Student: The target is a bacterial proline dehydrogenase domain-containing protein: MEDHRYTERTVETAVRLGHAHPGAVAVALQAYLHRTPADLERLVEAKVGIRLCKGAYSESGEIAYRKRGEVDAAFARLANRLLTSASYAMIATHDERLIQHLLKQIERVRRTPGTYEFQMLYGVRRELQRRLDAEGYRLRVYVPFGREWYPYLMRRIAERPANVRFFLESLARG

The starting design is a 66-residue minibinder: MEKADIFVYLEDGLIKVEVRRPNGSVIEFTFPLSTSEEEIKKRVKEVSKDRGWDLDMGRYIIFEDN

Co-folded model of the target and the binder:
């Protein structure tokens, strides 16, 4: 959801459906949008499951953060808030520093196992994924079809070009 | 070997396969509709093994996208 009008419709629909069908609704939010903190509060009130990702960085500076440091800080604040809520939390990132921070937060707030998960692409940060598996954390791994995973990756990870390049280099190493 | 549930369904004109572990971890695959059952099974087994999921490949559960 890149257009402001589509984002609002999606949030309104998810809130309505979340109230009507508790625990059965989920929506994705993009941390880089300035509106997302307000949207998150509406969604957690409705107990809507939330997939948090950084965003595509295609919006104007009036509606989105443009700098990586700002996006990272926004992601961390939103994820911390989400992890203290009753909503199912889906943390979509390959950023090990953010994940380590969130693991400490999860322990601090004693977030119940089974009420959150991490989400990553197959073949990215393989050692990190192995460690998360070994520690028993719930991890969802997406395996795109064929050799067309690059377009799929761009939609799912939506990070700055520098992060995308690092990601591709990590995948190539294997 | 750990028991796994395998769910197969259609979504957005694609074949979706989920391999689910008891702890709730999931490997989610996406395939074109033209992909053969043999190729799907081969890829699922390959990725599961690559991740060190020595899973007893359970029964396939098939349902259509809503």
């Amino acid at each position: 959801m890149e257009d402001h009008r589509y984002t609002e419709r999606t949030v309104e629909t998810a809130v309505r459906l979340g109230h009507a069908h508790p625990g059965a609704v989920a929506v994705a939010l993009q941390a880089y949008l300035h509106r997302t903190p307000a949207d998150l509060e509406r969604l957690v009130e409705a107990k809507v499951g939330i997939r948090l990702c950084k965003g595509a960085y295609s919006e104007s500076g009036e509606i989105a953060y443009r700098k990586r440091g700002e996006v990272d800080a926004a992601f961390a604040r939103l994820a911390n808030r989400l992890l203290t809520s009753a909503s199912y939390a889906m943390i979509a990132t390959h950023d090990e520093r953010l994940i380590q921070h969130l693991l400490k937060q999860i322990e601090r707030v004693r977030r119940t196992p089974g009420t959150y998960e991490f989400q990553m692409l197959y073949g990215v940060r393989r050692e990190l994924q192995r460690r998360l598996d070994a520690e028993g954390y719930r991890l969802r791994v997406y395996v795109p079809f064929g050799r067309e995973w690059y377009p799929y990756l761009m939609r799912r990870i939506a990070e700055r070009p520098a992060n995308v390049r690092f990601f591709l280099e990590s995948l190539a190493r294997g | 070997m750990e028991k796994a549930d395998i769910f197969v369904y259609l979504e957005d004109g694609l074949i979706k396969v989920e391999v689910r572990r008891p702890n709730g971890s999931v490997i989610e695959f996406t395939f074109p509709l033209s992909t053969s059952e043999e190729e799907i099974k081969k890829r699922v087994k390959e990725v599961s093994k690559d991740r060190g999921w020595d899973l007893d490949m359970g029964r396939y559960i098939i349902f259509e996208d809503n």

How does it sit?

Tutor: All structures and binding changes here are computed predictions, not observations. The binder's third strand pairs with a target strand, with V26, E28 and T30 making backbone hydrogen bonds along target L139 to F145. Binder E18 and E28 form salt bridges with target R140, while the binder's helix meets target Y122, R126, Q129 and D133.

Student: What happens with E28W and V47F? Binder E28 bridges to target R140 and rests against Y142, and V47 touches target Y122 and V143.

Tutor: The design ranks far lower, and no reliable pose emerges. Removing a charge partner while adding bulky rings may disrupt the fit, though either mutation could be responsible.

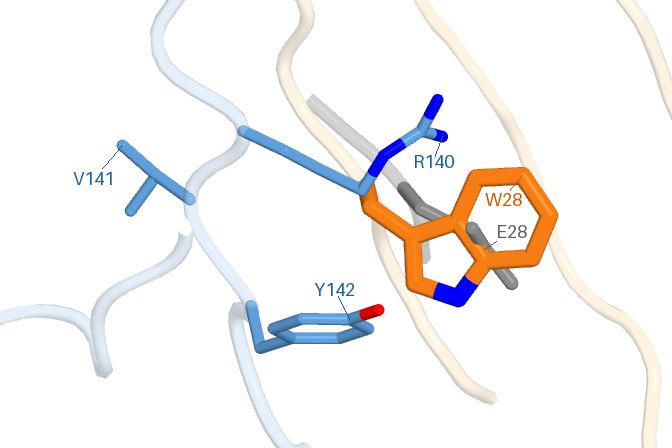
E28W near target R140, V141 and Y142, with the old side chain gray, the new one orange and target residues blue. Dashes in these pictures mark polar contacts in a single prediction; the text counts only contacts that most of the models share.

Student: What about E28Y with D50N? Binder D50 hydrogen-bonds to target Y122 and pairs with R126.

Tutor: This is computed to be unfavorable. The pose shifts, Y28 keeps the strand pairing and Y142 contact, and N50 still bonds to Y122. Neither neutral side chain can form a salt bridge with a target arginine, which probably explains the decline.

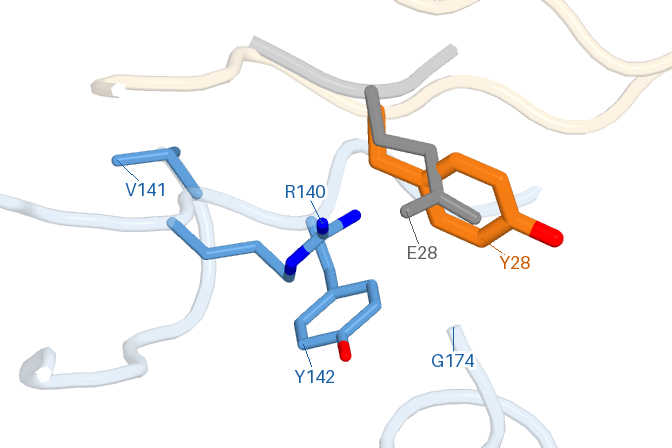
E28Y near target R140, V141 and Y142.

Student: And E28Y with F29V, where F29 lies against target V143?

Tutor: It ranks far below the start, with no dependable pose. Since the previous design retains a pose with Y28, shrinking F29 may remove useful hydrophobic contact, but that mutation is not tested alone.

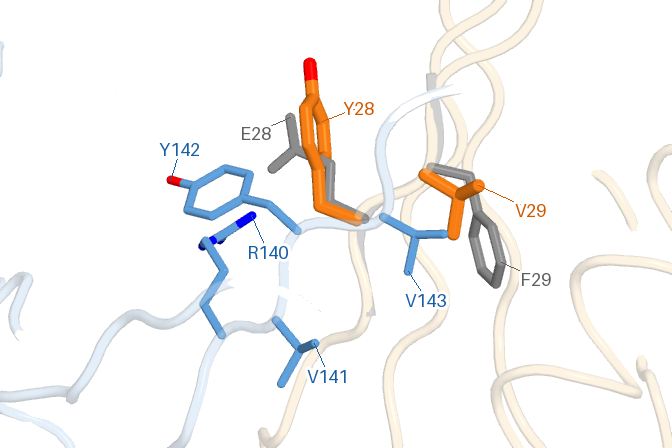
E28Y and F29V laid onto the earlier pose, near target R140 to V143.

Student: How do E18M and E28K fare? Both glutamates pair with target R140.

Tutor: They rank lower. In a shifted pose, M18 only grazes R140, and K28 puts a positive charge beside it. The backbone bonds at position 28 survive, so replacing attraction with repulsion is the likely cost.

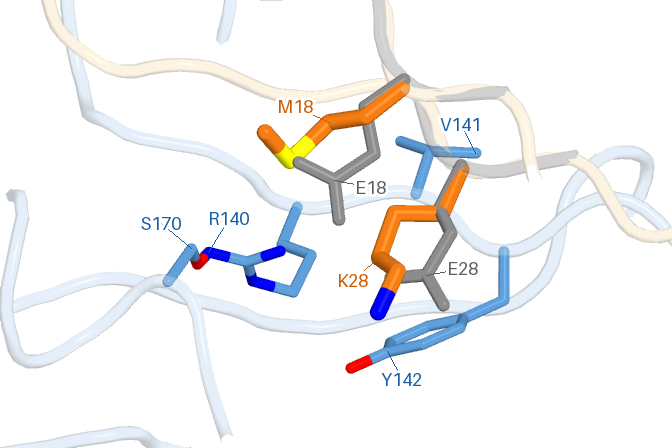
E28K and E18M near target R140 and Y142, with the old binder laid onto the new pose.

Student: Take R51K and F63L. Binder R51 bonds to target Q129 and bridges to D133, while F63 has no steady target contact.

Tutor: The pair is computed to be favorable and becomes the best design so far, so both mutations carry forward. K51 keeps the polar contacts and also leans on target Y122, while L63 makes no lasting contact. The added packing might help, but neither mutation can claim the gain alone.

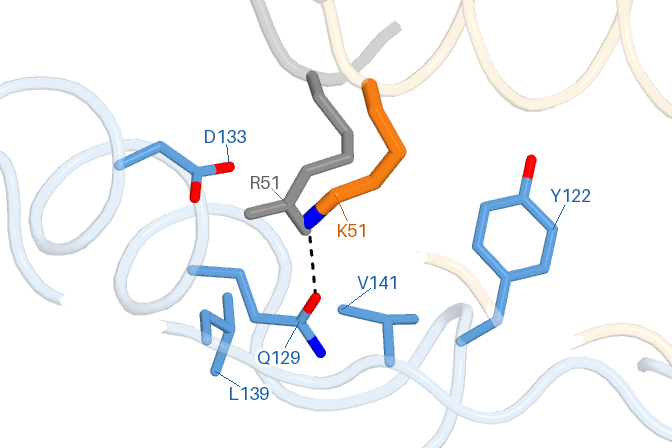
R51K near target Y122, Q129 and D133.

Student: What of S25L and P32V? Binder S25 hydrogen-bonds to the backbone of target L139, and P32 touches target F145.

Tutor: These rank far below the best design so far. L25 touches L139 but has no hydroxyl to bond with it, and V32 meets target Y152. As the pose shifts, binder N23 trades its bond to target R138 for one to D133, and K51 loses its D133 bridge. Changing both ends of the paired strand may unsettle its alignment.

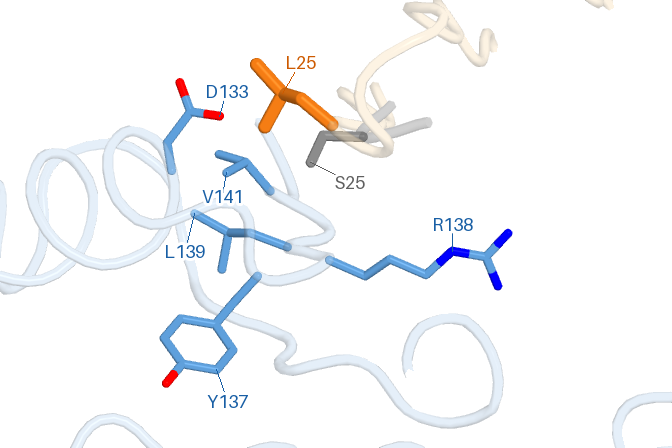
S25L near target D133, R138 and L139.

Student: And E39D with K51R? Binder E39 has no steady target contact, and K51 meets target Y122, Q129 and D133.

Tutor: The ranking is about the same, so neither is kept. D39 stays out of contact, and R51 reaches the same partners as lysine. That casts doubt on lysine itself as the source of the earlier gain.

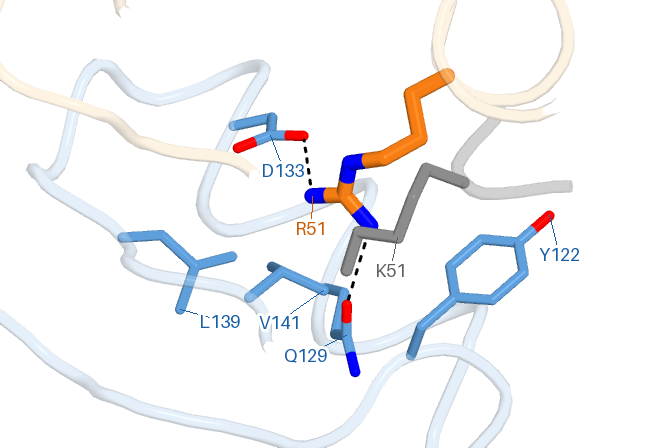
K51R near target Y122, Q129 and D133.

Student: How about E11Q and K42R, where neither original residue steadily touches the target?

Tutor: They are computed to be roughly neutral and are not retained. The pose shifts, but neither replacement finds a partner, which fits the unchanged ranking.

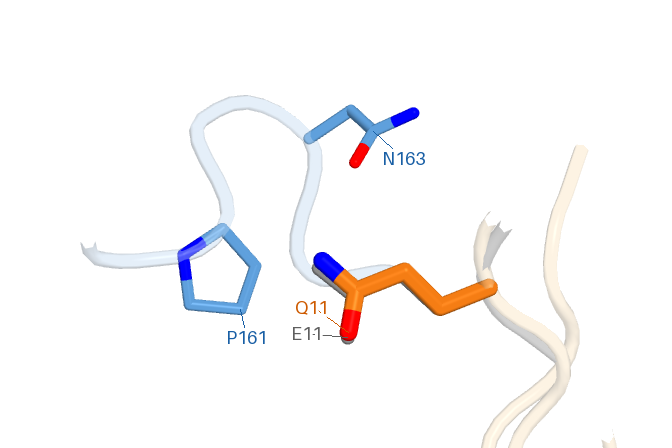
E11Q near target P161 and N163, with the old binder laid onto the new pose.

Student: What about S25N and V26I? S25 bonds to target L139, and V26 pairs with the target backbone while lying against R140.

Tutor: The combination is computed to be strongly unfavorable. I26 keeps valine's contacts, and N25 bonds to both L139 and D133. Binder R21 also gains a bridge to D133, but the pose moves, breaking the links from binder N23 to R138 and K51 to D133. Larger side chains may fit poorly here even when local hydrogen bonds persist.

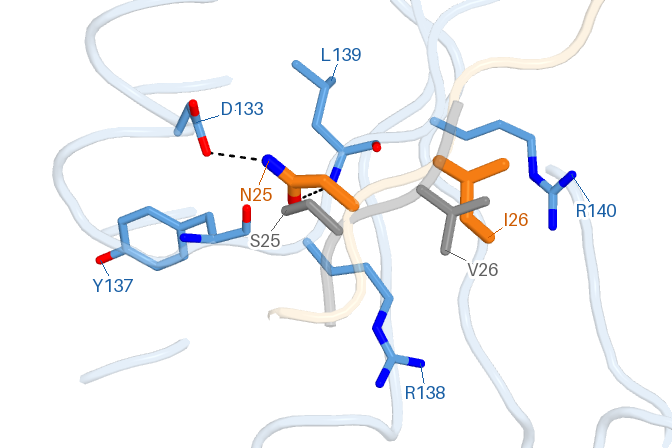
V26I and S25N near target D133, R138, L139 and R140.

Student: Consider R20W and E28R. Binder R20 has no steady target contact, while E28 bridges to target R140.

Tutor: The design ranks far lower and cannot be placed with confidence. Arginine would plausibly repel R140, consistent with the decline in every design that replaces E28, though tryptophan may contribute.

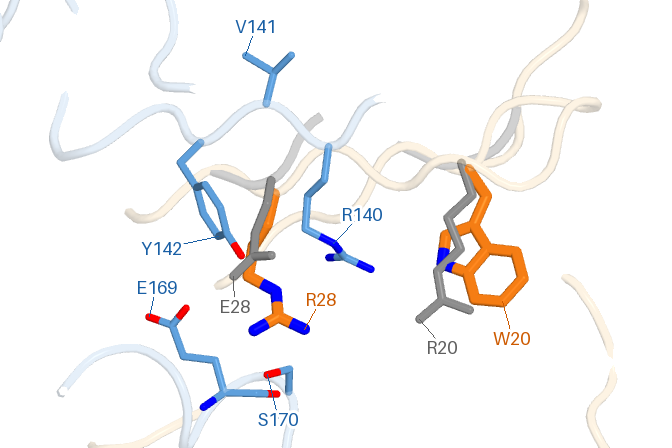
E28R and R20W laid onto the earlier pose, near target R140, Y142 and E169.

Student: And P32A with E46R? P32 rests against target F145, and E46 lacks a steady partner.

Tutor: The ranking hardly changes, and the best design so far stands. The pose shifts, A32 only brushes F145, and R46 finds no partner. Proline's contact therefore seems dispensable.

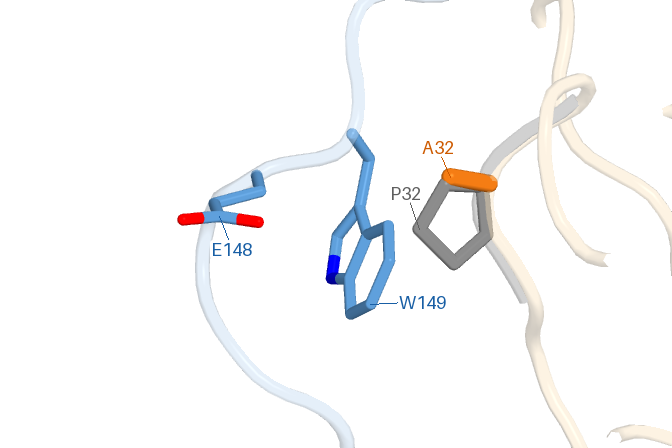
P32A near target E148 and W149, with the old binder laid onto the new pose.

Student: What do V26T and F29D do? V26 pairs with target L139 and V141 and touches R140, while F29 covers V143.

Tutor: They are computed to be highly unfavorable, leaving no trustworthy pose. Both make the paired strand more polar, and a charge against hydrophobic V143 could be especially costly.

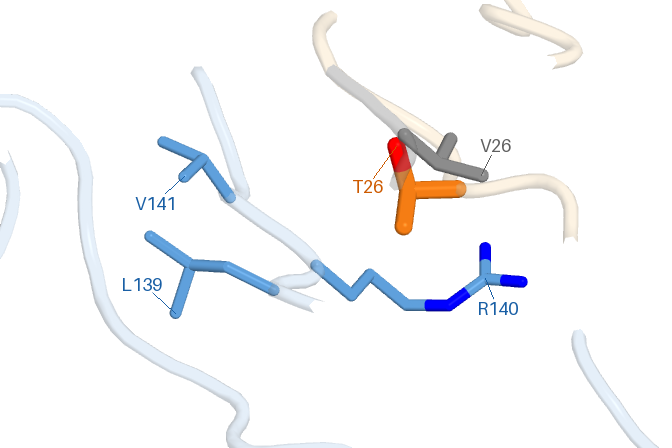
V26T laid onto the earlier pose, near target L139, R140 and V141.

Student: How about L10K and K51A? Binder L10 has no steady target contact, and K51 engages target Y122, Q129 and D133.

Tutor: This ranks far higher and becomes the best design so far, with both mutations carried forward. Neither K10 nor A51 steadily touches the target. Elsewhere, binder R21 now bridges to D133, F7 meets target L168, and K16 approaches the like-charged target R165. Shortening residue 51 may let the binder settle differently, but the contacts do not reveal which mutation drives the gain.

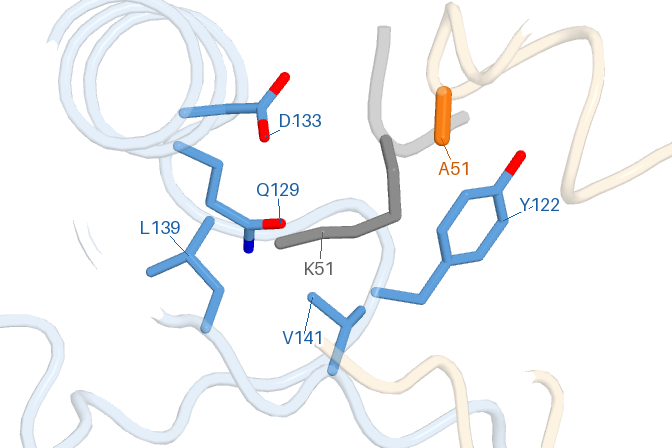
K51A near target Y122, Q129 and D133.

Student: What about E11Q and R20Y? Binder E11 now bridges to target R165, and R20 bridges to target E169 while sitting near positive R140.

Tutor: The pair ranks lower. Q11 loses contact and Y20 only skims R140. The pose shifts, separating binder F7 from L168, K16 from R165 and E18 from R140. Lost salt bridges probably matter, so the earlier tolerance of E11Q may not carry over once E11 has a partner.

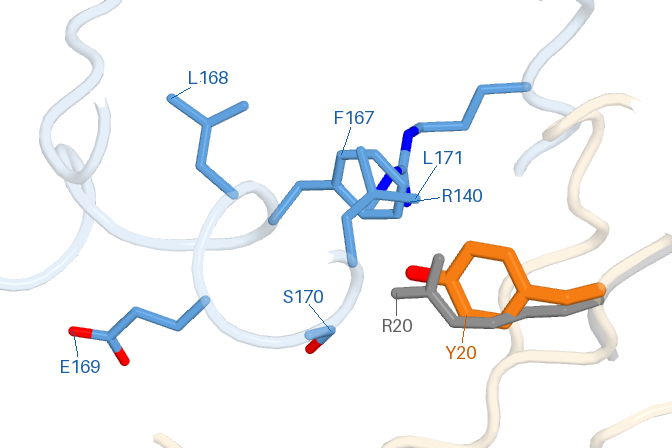
R20Y near target R140, L168 and E169.

Student: And S25H with F31I? S25 touches target L139 and bonds to its backbone, and F31 lies against target F145.

Tutor: These are computed to be very unfavorable, and the pose is uncertain. Histidine may crowd the serine's site, as leucine and asparagine might, while isoleucine gives up an aromatic ring beside F145. Their effects cannot be separated.

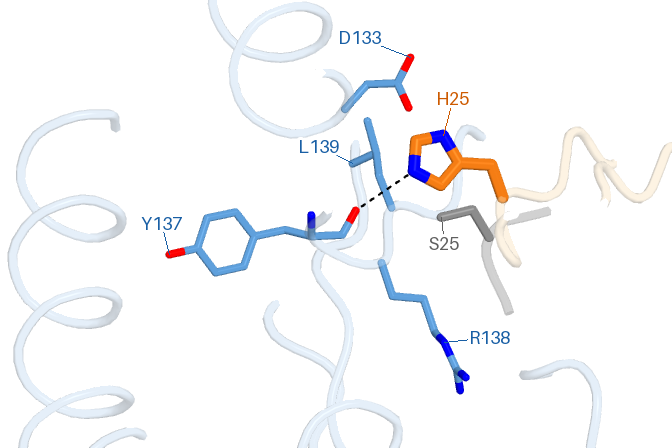
S25H near target D133, R138 and L139.

Student: What of L14E and T30S? Binder L14 touches target W149, and T30 now only grazes target V143 and F145.

Tutor: The design ranks about level, so neither is adopted. E14 meets F145 instead, S30 touches F145 and makes a backbone bond with V143, and binder K16 moves away from R165. Small gains and losses may cancel.

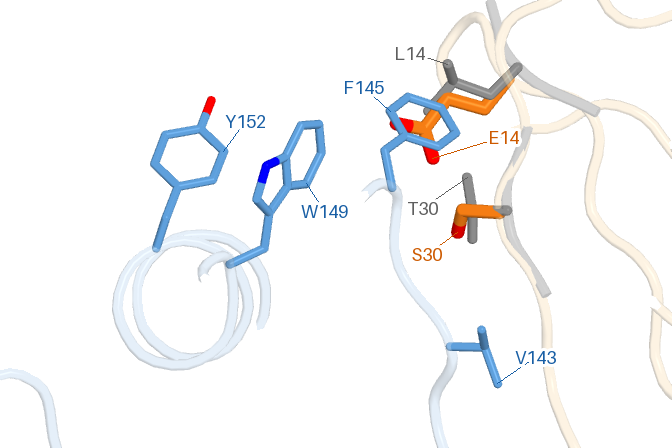
T30S and L14E near target V143, F145 and W149.

Student: Which design is best overall?

Tutor: The one carrying L10K, K51A and F63L. It ranks far above the start and has a confidently predicted interface, in which binder F7, Y9, E18 and L63 all touch target L168.

Its sequence is: MEKADIFVYKEDGLIKVEVRRPNGSVIEFTFPLSTSEEEIKKRVKEVSKDAGWDLDMGRYIILEDN

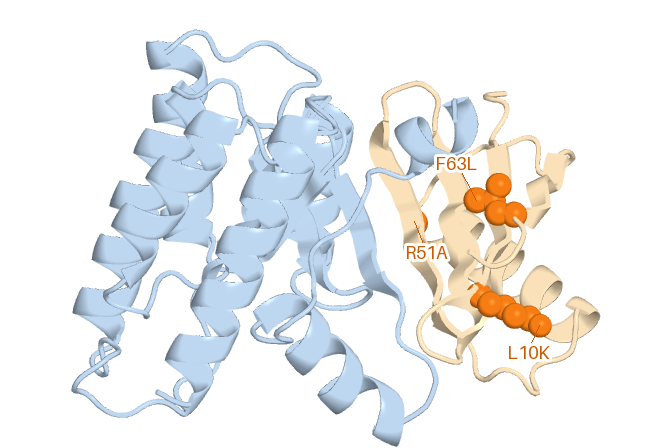
The final complex, with the target pale blue, the binder pale orange and side chains that differ from the start as orange spheres.

Student: So what does this target want from a binder?

Tutor: The predictions favor a strand paired along target L139 to V143, with small, polar S25 at one end and hydrophobic V26, F29 and F31 along it. They favor acidic E18 and E28 beside target R140, and D50 beside R126. The best design also pairs binder E11, R20 and R21 with target R165, E169 and D133, respectively, and sets hydrophobic side chains against target V143, F145 and L168. Binder position 51 needs no long, charged side chain, and positions 14, 30 and 32 tolerate some change.

They argue against replacing E28, enlarging S25 or putting a charge at position 29. Because the mutations come in pairs, each single-position preference remains an inference.